User: The target is an archaeal DUF424 domain-containing protein: MSWFFIKLHTSPNGVVLAVCDAELLGKTIEAEDGLKLEVSEKFYGGEKVDEEELIRLLSEASFSNLLGEKAVKIAIDNGFAHPNSVISFGGVPHLIIMHL

The starting design is an 85-residue minibinder: MSEVESLKRYLKSALAMARLLLEEAKNTKDPEEREAAIDRIEFFLQLAEFTRERFKNVSEDEFSKRLREELDEVIDELEDVLEQQ

The two are predicted to dock like this:
């Protein structure tokens, strides 16, 4: 069973869903050239949800920002994005979806 | 080739999200909503900087050059918002 942290950022222009694999929250990912990406608790740190709830949230969001192998795989497997839209930061997959 | 196309697709989505975040920060008057908008920009700037490094050595075609220019402009705008805070 996989867990995810999600946070909804609601605005007049729609809902931005931030998702990361639960084990990534608050960690620092070291990328090429020694640059470090902090997996921001302010951006991703909200509710802890399972896969079923994540899929439901993805179906309702206007934009999604997904960080982590498990979250990205779920989005691709459920048809929310094409694998060709994924990039990697320090071996960690990242995906931004414009649902419209 | 496949990796380059993935970077281009990702960058198009990233630029769209960055512009949304910038618009929210410019138009939000409520202090709590503005603080949240600034937090999103702070994180997204890290992603944009990483993307700029990854896209730095991509092909020299006109489309790639335009995407790099747009990314630089967006990064400058993101930094400006953060500096004003």
């Amino acid at each position: 069973m996989s867990w995810f942290f999600i946070k909804l950022h609601t605005s007049p222009n729609g809902v931005v869903l931030a998702v990361c694999d639960a084990e990534l929250l608050g960690k620092t990912i070291e990328a090429e050239d020694g640059l470090k990406l902090e997996v921001s608790e302010k951006f991703y740190g909200g509710e802890k949800v399972d896969e079923e709830e994540l899929i439901r949230l993805l179906s309702e969001a206007s934009f999604s920002n997904l960080l982590g192998e498990k979250a990205v795989k779920i989005a691709i497997d459920n048809g929310f994005a094409h694998p060709n839209s994924v990039i990697s930061f320090g071996g960690v997959p990242h995906l931004i979806i414009m649902h419209l | 080739m496949s990796e380059v196309e993935s970077l281009k697709r990702y960058l198009k989505s990233a630029l769209a999200m960055a512009r949304l975040l910038l618009e929210e920060a410019k138009n939000t008057k409520d202090p709590e909503e503005r603080e949240a908008a600034i937090d999103r920009i702070e994180f997204f700037l890290q992603l944009a900087e990483f993307t700029r490094e990854r896209f730095k050595n991509v092909s020299e075609d006109e489309f790639s050059k335009r995407l790099r220019e747009e990314l630089d402009e967006v990064i400058d705008e993101l930094e400006d918002v953060l500096e004003q805070q």

Where do they meet?

Model: Binder helix 1 lies along the target's N84, I87, H94, I96, M98 and F63. Helix 2 covers the target's L35, L37 and F89 and a helix bearing K42, F43 and Y44. All structures and binding effects here are computed, not measured. Each variant is made from, and compared with, the best design so far, the incumbent.

User: Does binding rise after A16->V?

Model: No, predicted binding stays flat. In helix 1, alanine touches target M98, and the larger valine also reaches target F63, without evident benefit. The starting design stays.

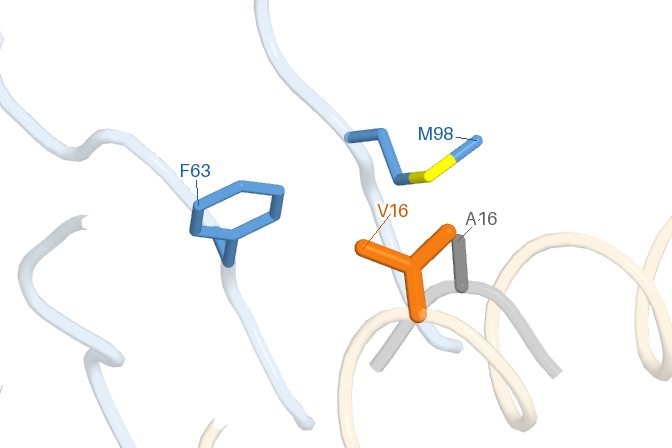
A16->V beside target F63 and M98, with the old side chain gray, the new orange and target residues blue. Here and below, any dashes link polar atoms that lie close in one sampled model; only those that persist from model to model count as bonds in the text.

User: Is combining A16->N, F50->Y and R54->E harmful or helpful?

Model: Very harmful, the prediction suggests. Originally, A16 meets target M98, F50 rests against target A31, L35 and F89, and R54 hydrogen-bonds to the target's S88 backbone. The variant has no reliable placement, so its contacts are unknown and no single substitution can be blamed.

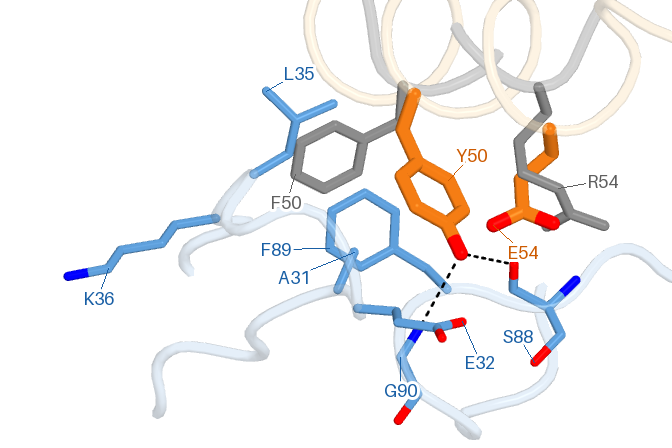
F50->Y and R54->E, with target A31, L35, S88 and F89.

User: Is S6->G an improvement or a regression?

Model: A large predicted improvement, and the new incumbent. Serine in helix 1 hydrogen-bonds to the target's N84 backbone, whereas glycine only grazes N84 and S85. However, binder M1 now meets target H82 and forms a backbone hydrogen bond to N84, and binder Y10 reaches target L95. Removing the side chain probably lets the helix settle closer.

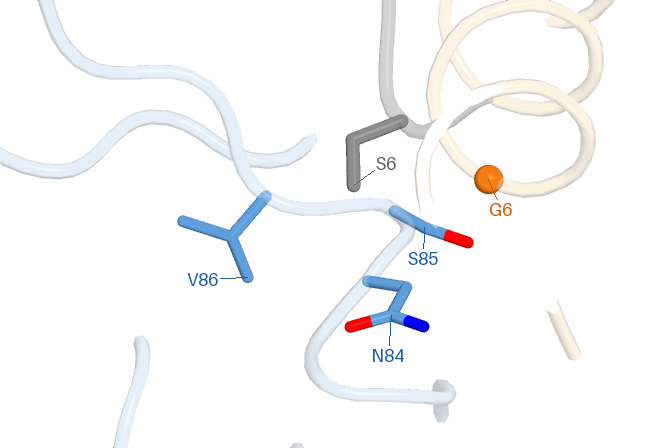
S6->G beside target N84, S85 and V86.

User: Does the L47->S variant bind more tightly or more loosely?

Model: More loosely, by prediction. Leucine in helix 2 touches target F89 and H94, while serine keeps only F89, and binder F44 loses target I96. A small polar group likely underfills this mostly hydrophobic patch.

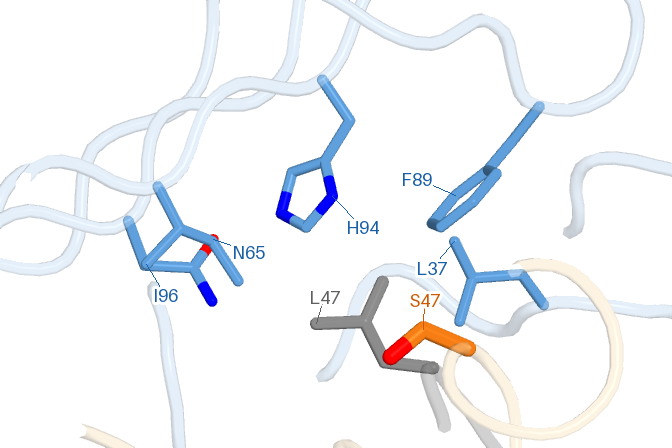
L47->S among target L37, F89, H94 and I96.

User: Should E3->D bind worse than the incumbent?

Model: Yes, it is expected to. Glutamate, early in helix 1, just brushes target N84. Aspartate makes no lasting contact, and binder M1 loses target H82 and N84. Aspartate's lower helix propensity may unsettle this end.

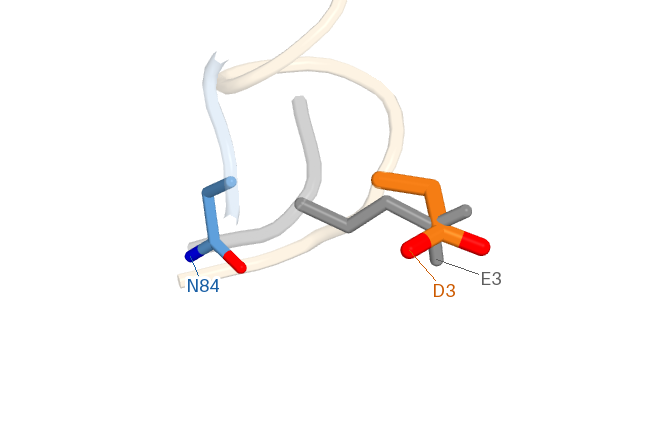
E3->D near target N84.

User: Does binding rise after S13->Y?

Model: No, modelled binding is level, so serine stays. It touches target I96 from helix 1, and tyrosine extends across I97 and M98 too. There seems to be room for a ring but little reward.

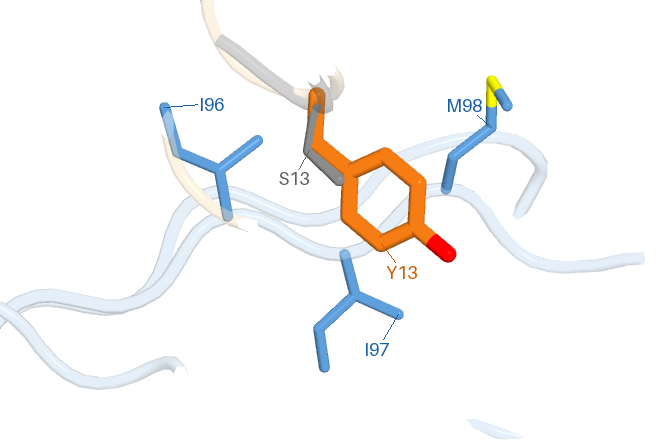
S13->Y beside target I96, I97 and M98.

User: Is G6->L harmful or helpful?

Model: Very harmful, as computed. Leucine presses against target N84 and S85, which glycine only skims, and the binder shifts. New contacts appear farther along helix 1, but binder M1 loses its hold and Y10 loses target I87. The bulk probably props the helix away.

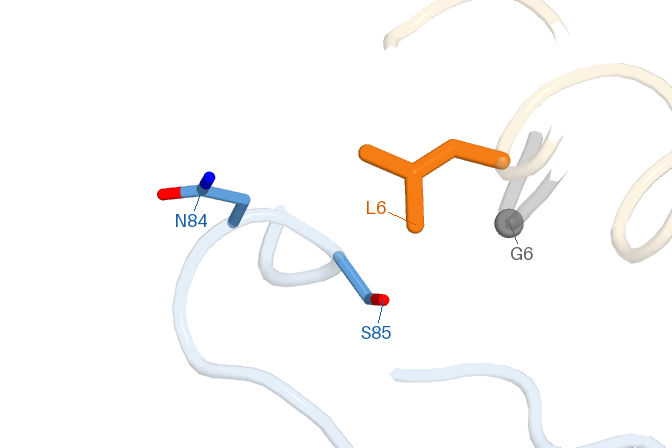
G6->L at target N84 and S85, with the old binder overlaid on the new pose.

User: Is Y10->F an improvement or a regression?

Model: A large predicted regression. Both rings lie against target I87, H94, L95 and I96, but only tyrosine hydrogen-bonds to H94. Binder M1's contacts also go, and M17 loses target I96. The hydroxyl apparently helps position helix 1.

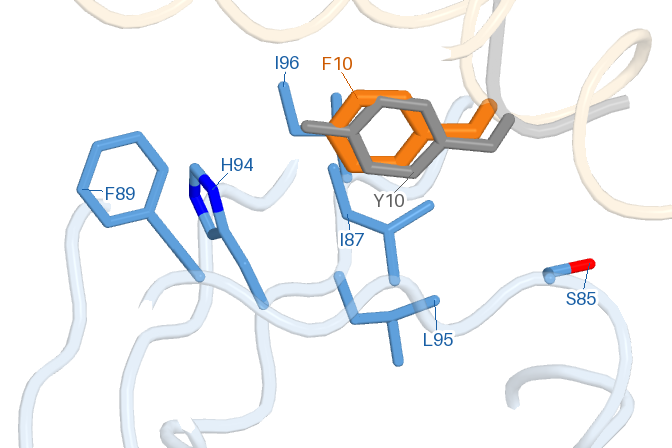
Y10->F among target I87, H94, L95 and I96.

User: Does Q46->E bind more tightly or more loosely?

Model: More loosely, in the prediction. Both side chains touch target L37 from helix 2 and hydrogen-bond to the target's E38 backbone, so contacts don't explain it. Negative charge near E38 may be unfavorable.

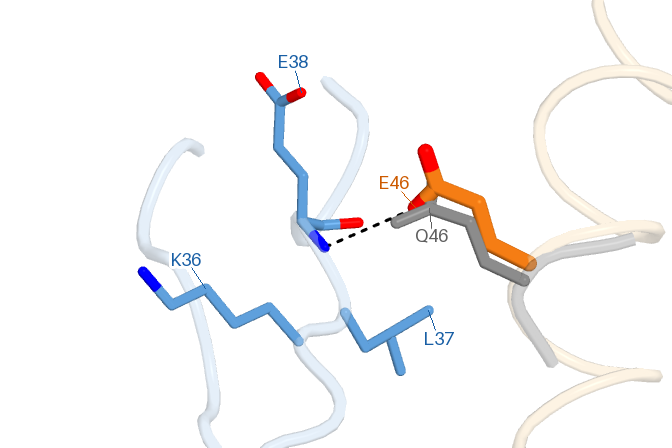
Q46->E beside target K36, L37 and E38.

User: Should L7->F, A16->D and R40->K together bind worse?

Model: Yes, predicted binding is weaker. Binder F7 leans on target I87, which leucine only grazes. D16 keeps target M98 but loses F63. In helix 2, K40 retains arginine's contacts with target H9 and F43 and hydrogen-bonds to H9. Charge beside hydrophobic M98 could be costly, but the effects cannot be separated.

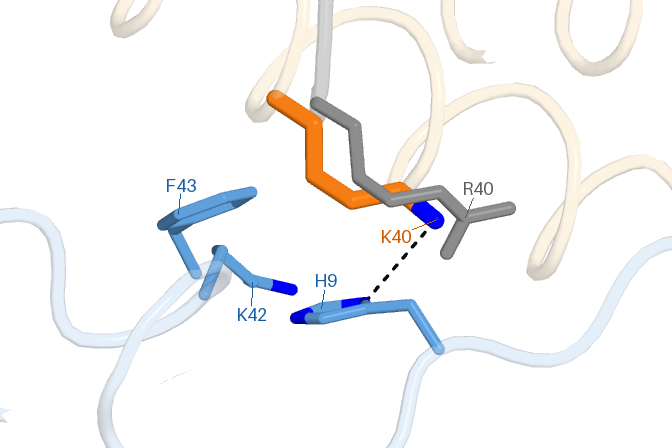
R40->K beside target H9, K42 and F43.

User: Does binding rise after M1->Q?

Model: No, it is predicted to fall. Methionine, in the terminal loop, touches target H82 and bonds to N84 through its backbone, while glutamine holds neither. The hydrophobic side chain may keep that backbone in place.

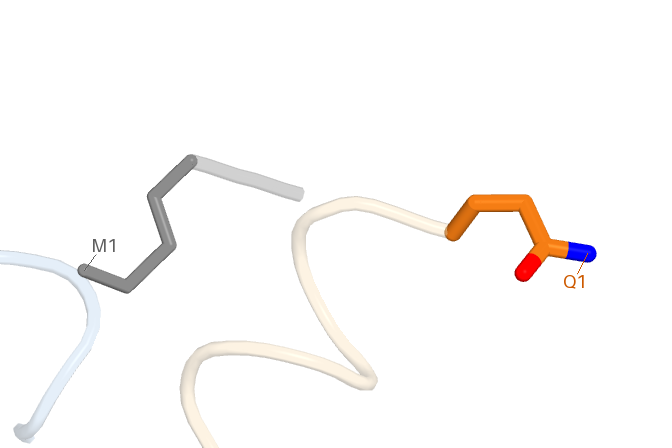
M1->Q with the old binder overlaid on the new pose and no target residue near enough to draw.

User: Is G6->N harmful or helpful?

Model: Very harmful, according to the prediction. Asparagine sits against target N84 more fully than glycine, and binder R9 joins it, but M1 detaches and Y10 loses target L95. With serine and leucine also trailing glycine, the problem seems to be space rather than polarity.

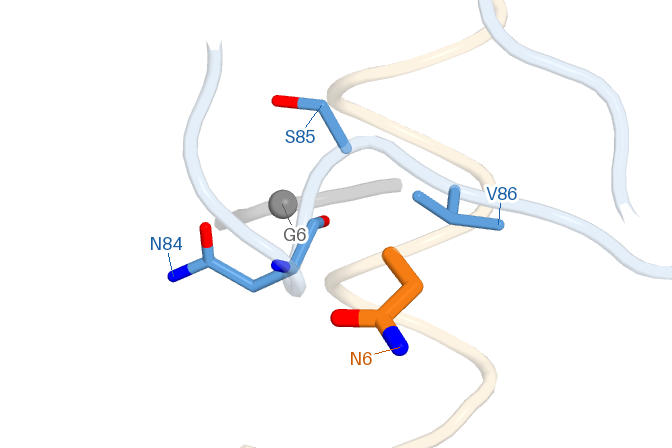
G6->N beside target N84, S85 and V86.

User: Is F50->L an improvement or a regression?

Model: A predicted improvement, which becomes the incumbent. Leucine in helix 2 keeps phenylalanine's contacts with target L35, L37 and F89 but gives up A31 and K36. The lost contacts don't explain a gain, though a smaller hydrophobic group may fit more comfortably.

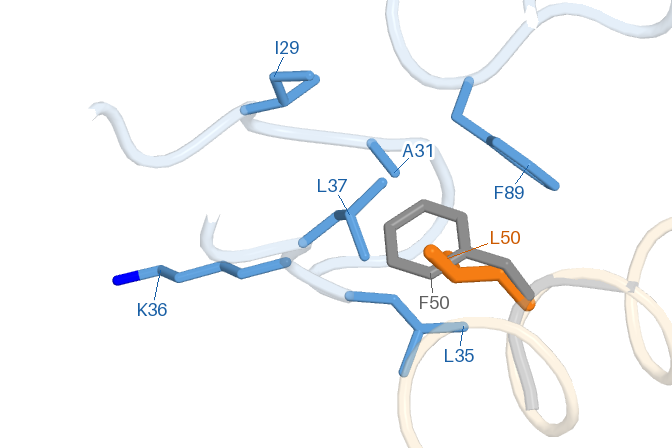
F50->L among target A31, L35, K36, L37 and F89.

User: Does E24->R bind more tightly or more loosely?

Model: Neither; it is expected to bind about as well, and glutamate stays. Arginine still touches target S11 from helix 1 but lacks glutamate's hydrogen bond, suggesting that bond contributes little.

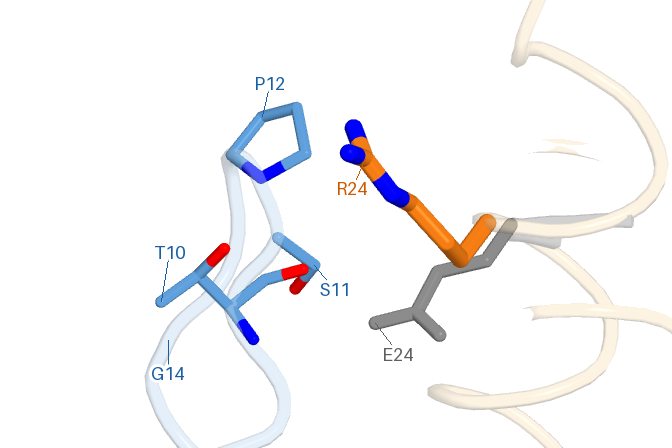
E24->R near target S11 and P12.

User: Should M1->N, Y10->M and R40->T together bind worse?

Model: Yes, far worse in the prediction. Binder N1 lets go of target H82 and N84. M10 keeps target I87 and I96 but loses L95 and H94, hydrogen bond included. T40 touches target F43 and hydrogen-bonds to H9. The decline fits the single substitutions at positions 1 and 10, though each share is unknown.

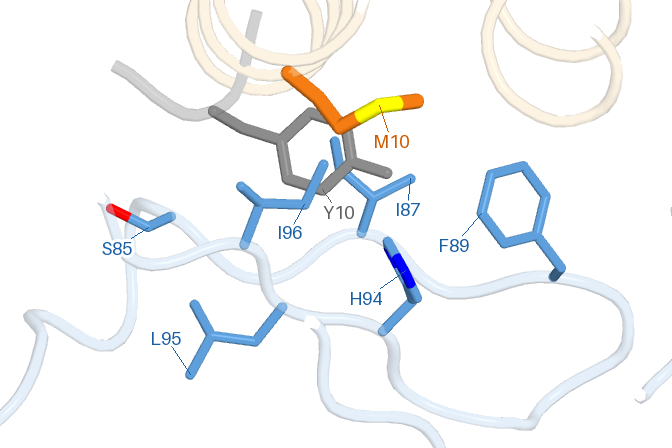
Y10->M among target I87, H94, L95 and I96.

User: Does binding rise after M1->K, Y10->I and L50->P?

Model: No, computed binding falls sharply. Binder K1 loses methionine's contacts, I10 reaches only target S85 and I87, abandoning the H94 strand, and P50 loses target L37. Proline may also distort helix 2, so any of them could contribute.

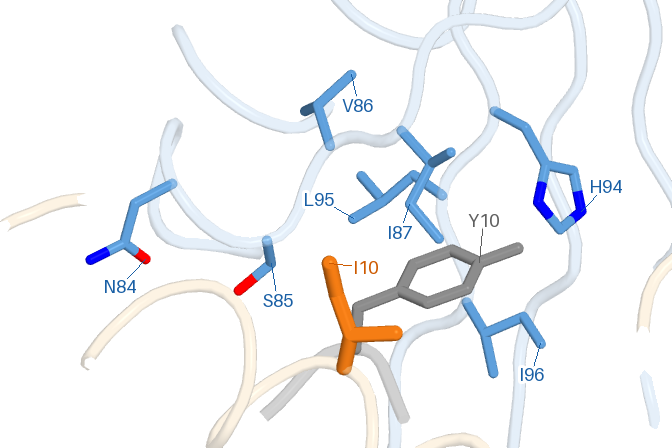
Y10->I with target S85, I87, H94 and I96.

User: Is D39->P harmful or helpful?

Model: Very harmful, as modelled. Aspartate in helix 2 forms a salt bridge with target K42, while proline merely touches it. Lost charge pairing and a strained helix are both plausible causes.

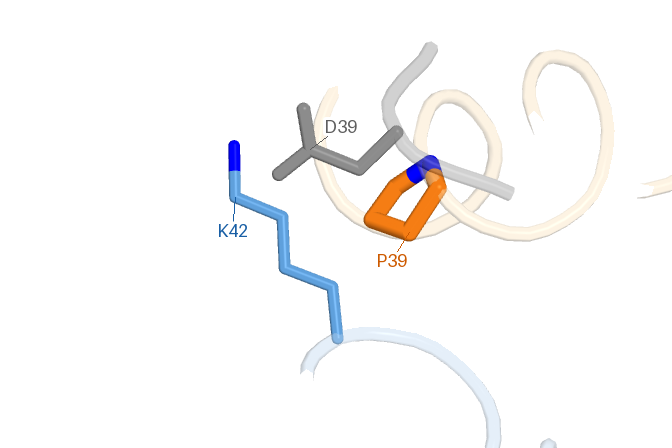
D39->P beside target K42.

User: Is combining S13->N, E23->K and F43->Y an improvement or a regression?

Model: A predicted improvement, and all three are kept. Binder N13 still touches target I96 and adds a hydrogen bond to its backbone, though it loses M98. Binder K23 rests against target N13, which glutamate only brushes. Binder Y43 keeps phenylalanine's contacts with target L37, S40, F43 and Y44 and hydrogen-bonds to Y44. The new bonds may help, but no substitution is isolated.

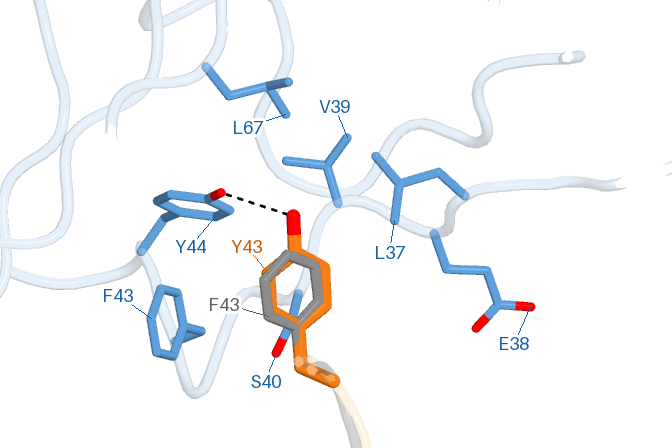
Binder F43->Y among target L37, S40, F43 and Y44.

User: Which design is best overall?

Model: The one carrying S6->G, F50->L, S13->N, E23->K and F43->Y. It has a confidently modelled interface and is predicted to bind far better than the start: MSEVEGLKRYLKNALAMARLLLKEAKNTKDPEEREAAIDRIEYFLQLAELTRERFKNVSEDEFSKRLREELDEVIDELEDVLEQQ

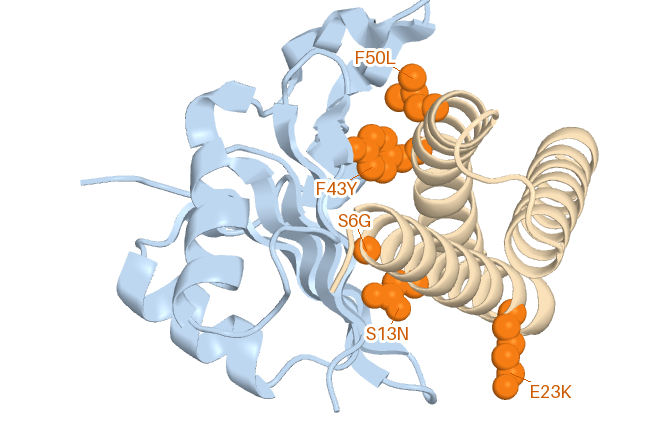
The final complex, with the target pale blue, the binder pale orange and side chains that differ from the start as orange spheres.

User: What does this target want from a binder?

Model: Along helix 1, the predictions favor glycine at 6 beside the target's N84 loop, tyrosine at 10 bonding to target H94, and methionine at 1 against target H82, with glutamate retained at 3. Binder M17 and L20 cover target F63, though neither is varied.

Along helix 2, they favor leucines at 47 and 50 over target L37 and F89, neutral glutamine at 46, and aspartate at 39 opposite target K42. Asparagine at 13, lysine at 23 and tyrosine at 43 are supported only as a set.

The predictions argue against side chains at 6, losing the hydroxyl at 10, polar residues at 1 or 47, negative charge at 46, and proline at 39. Extra contact alone, as with tyrosine at 13 or valine at 16, brings no predicted gain.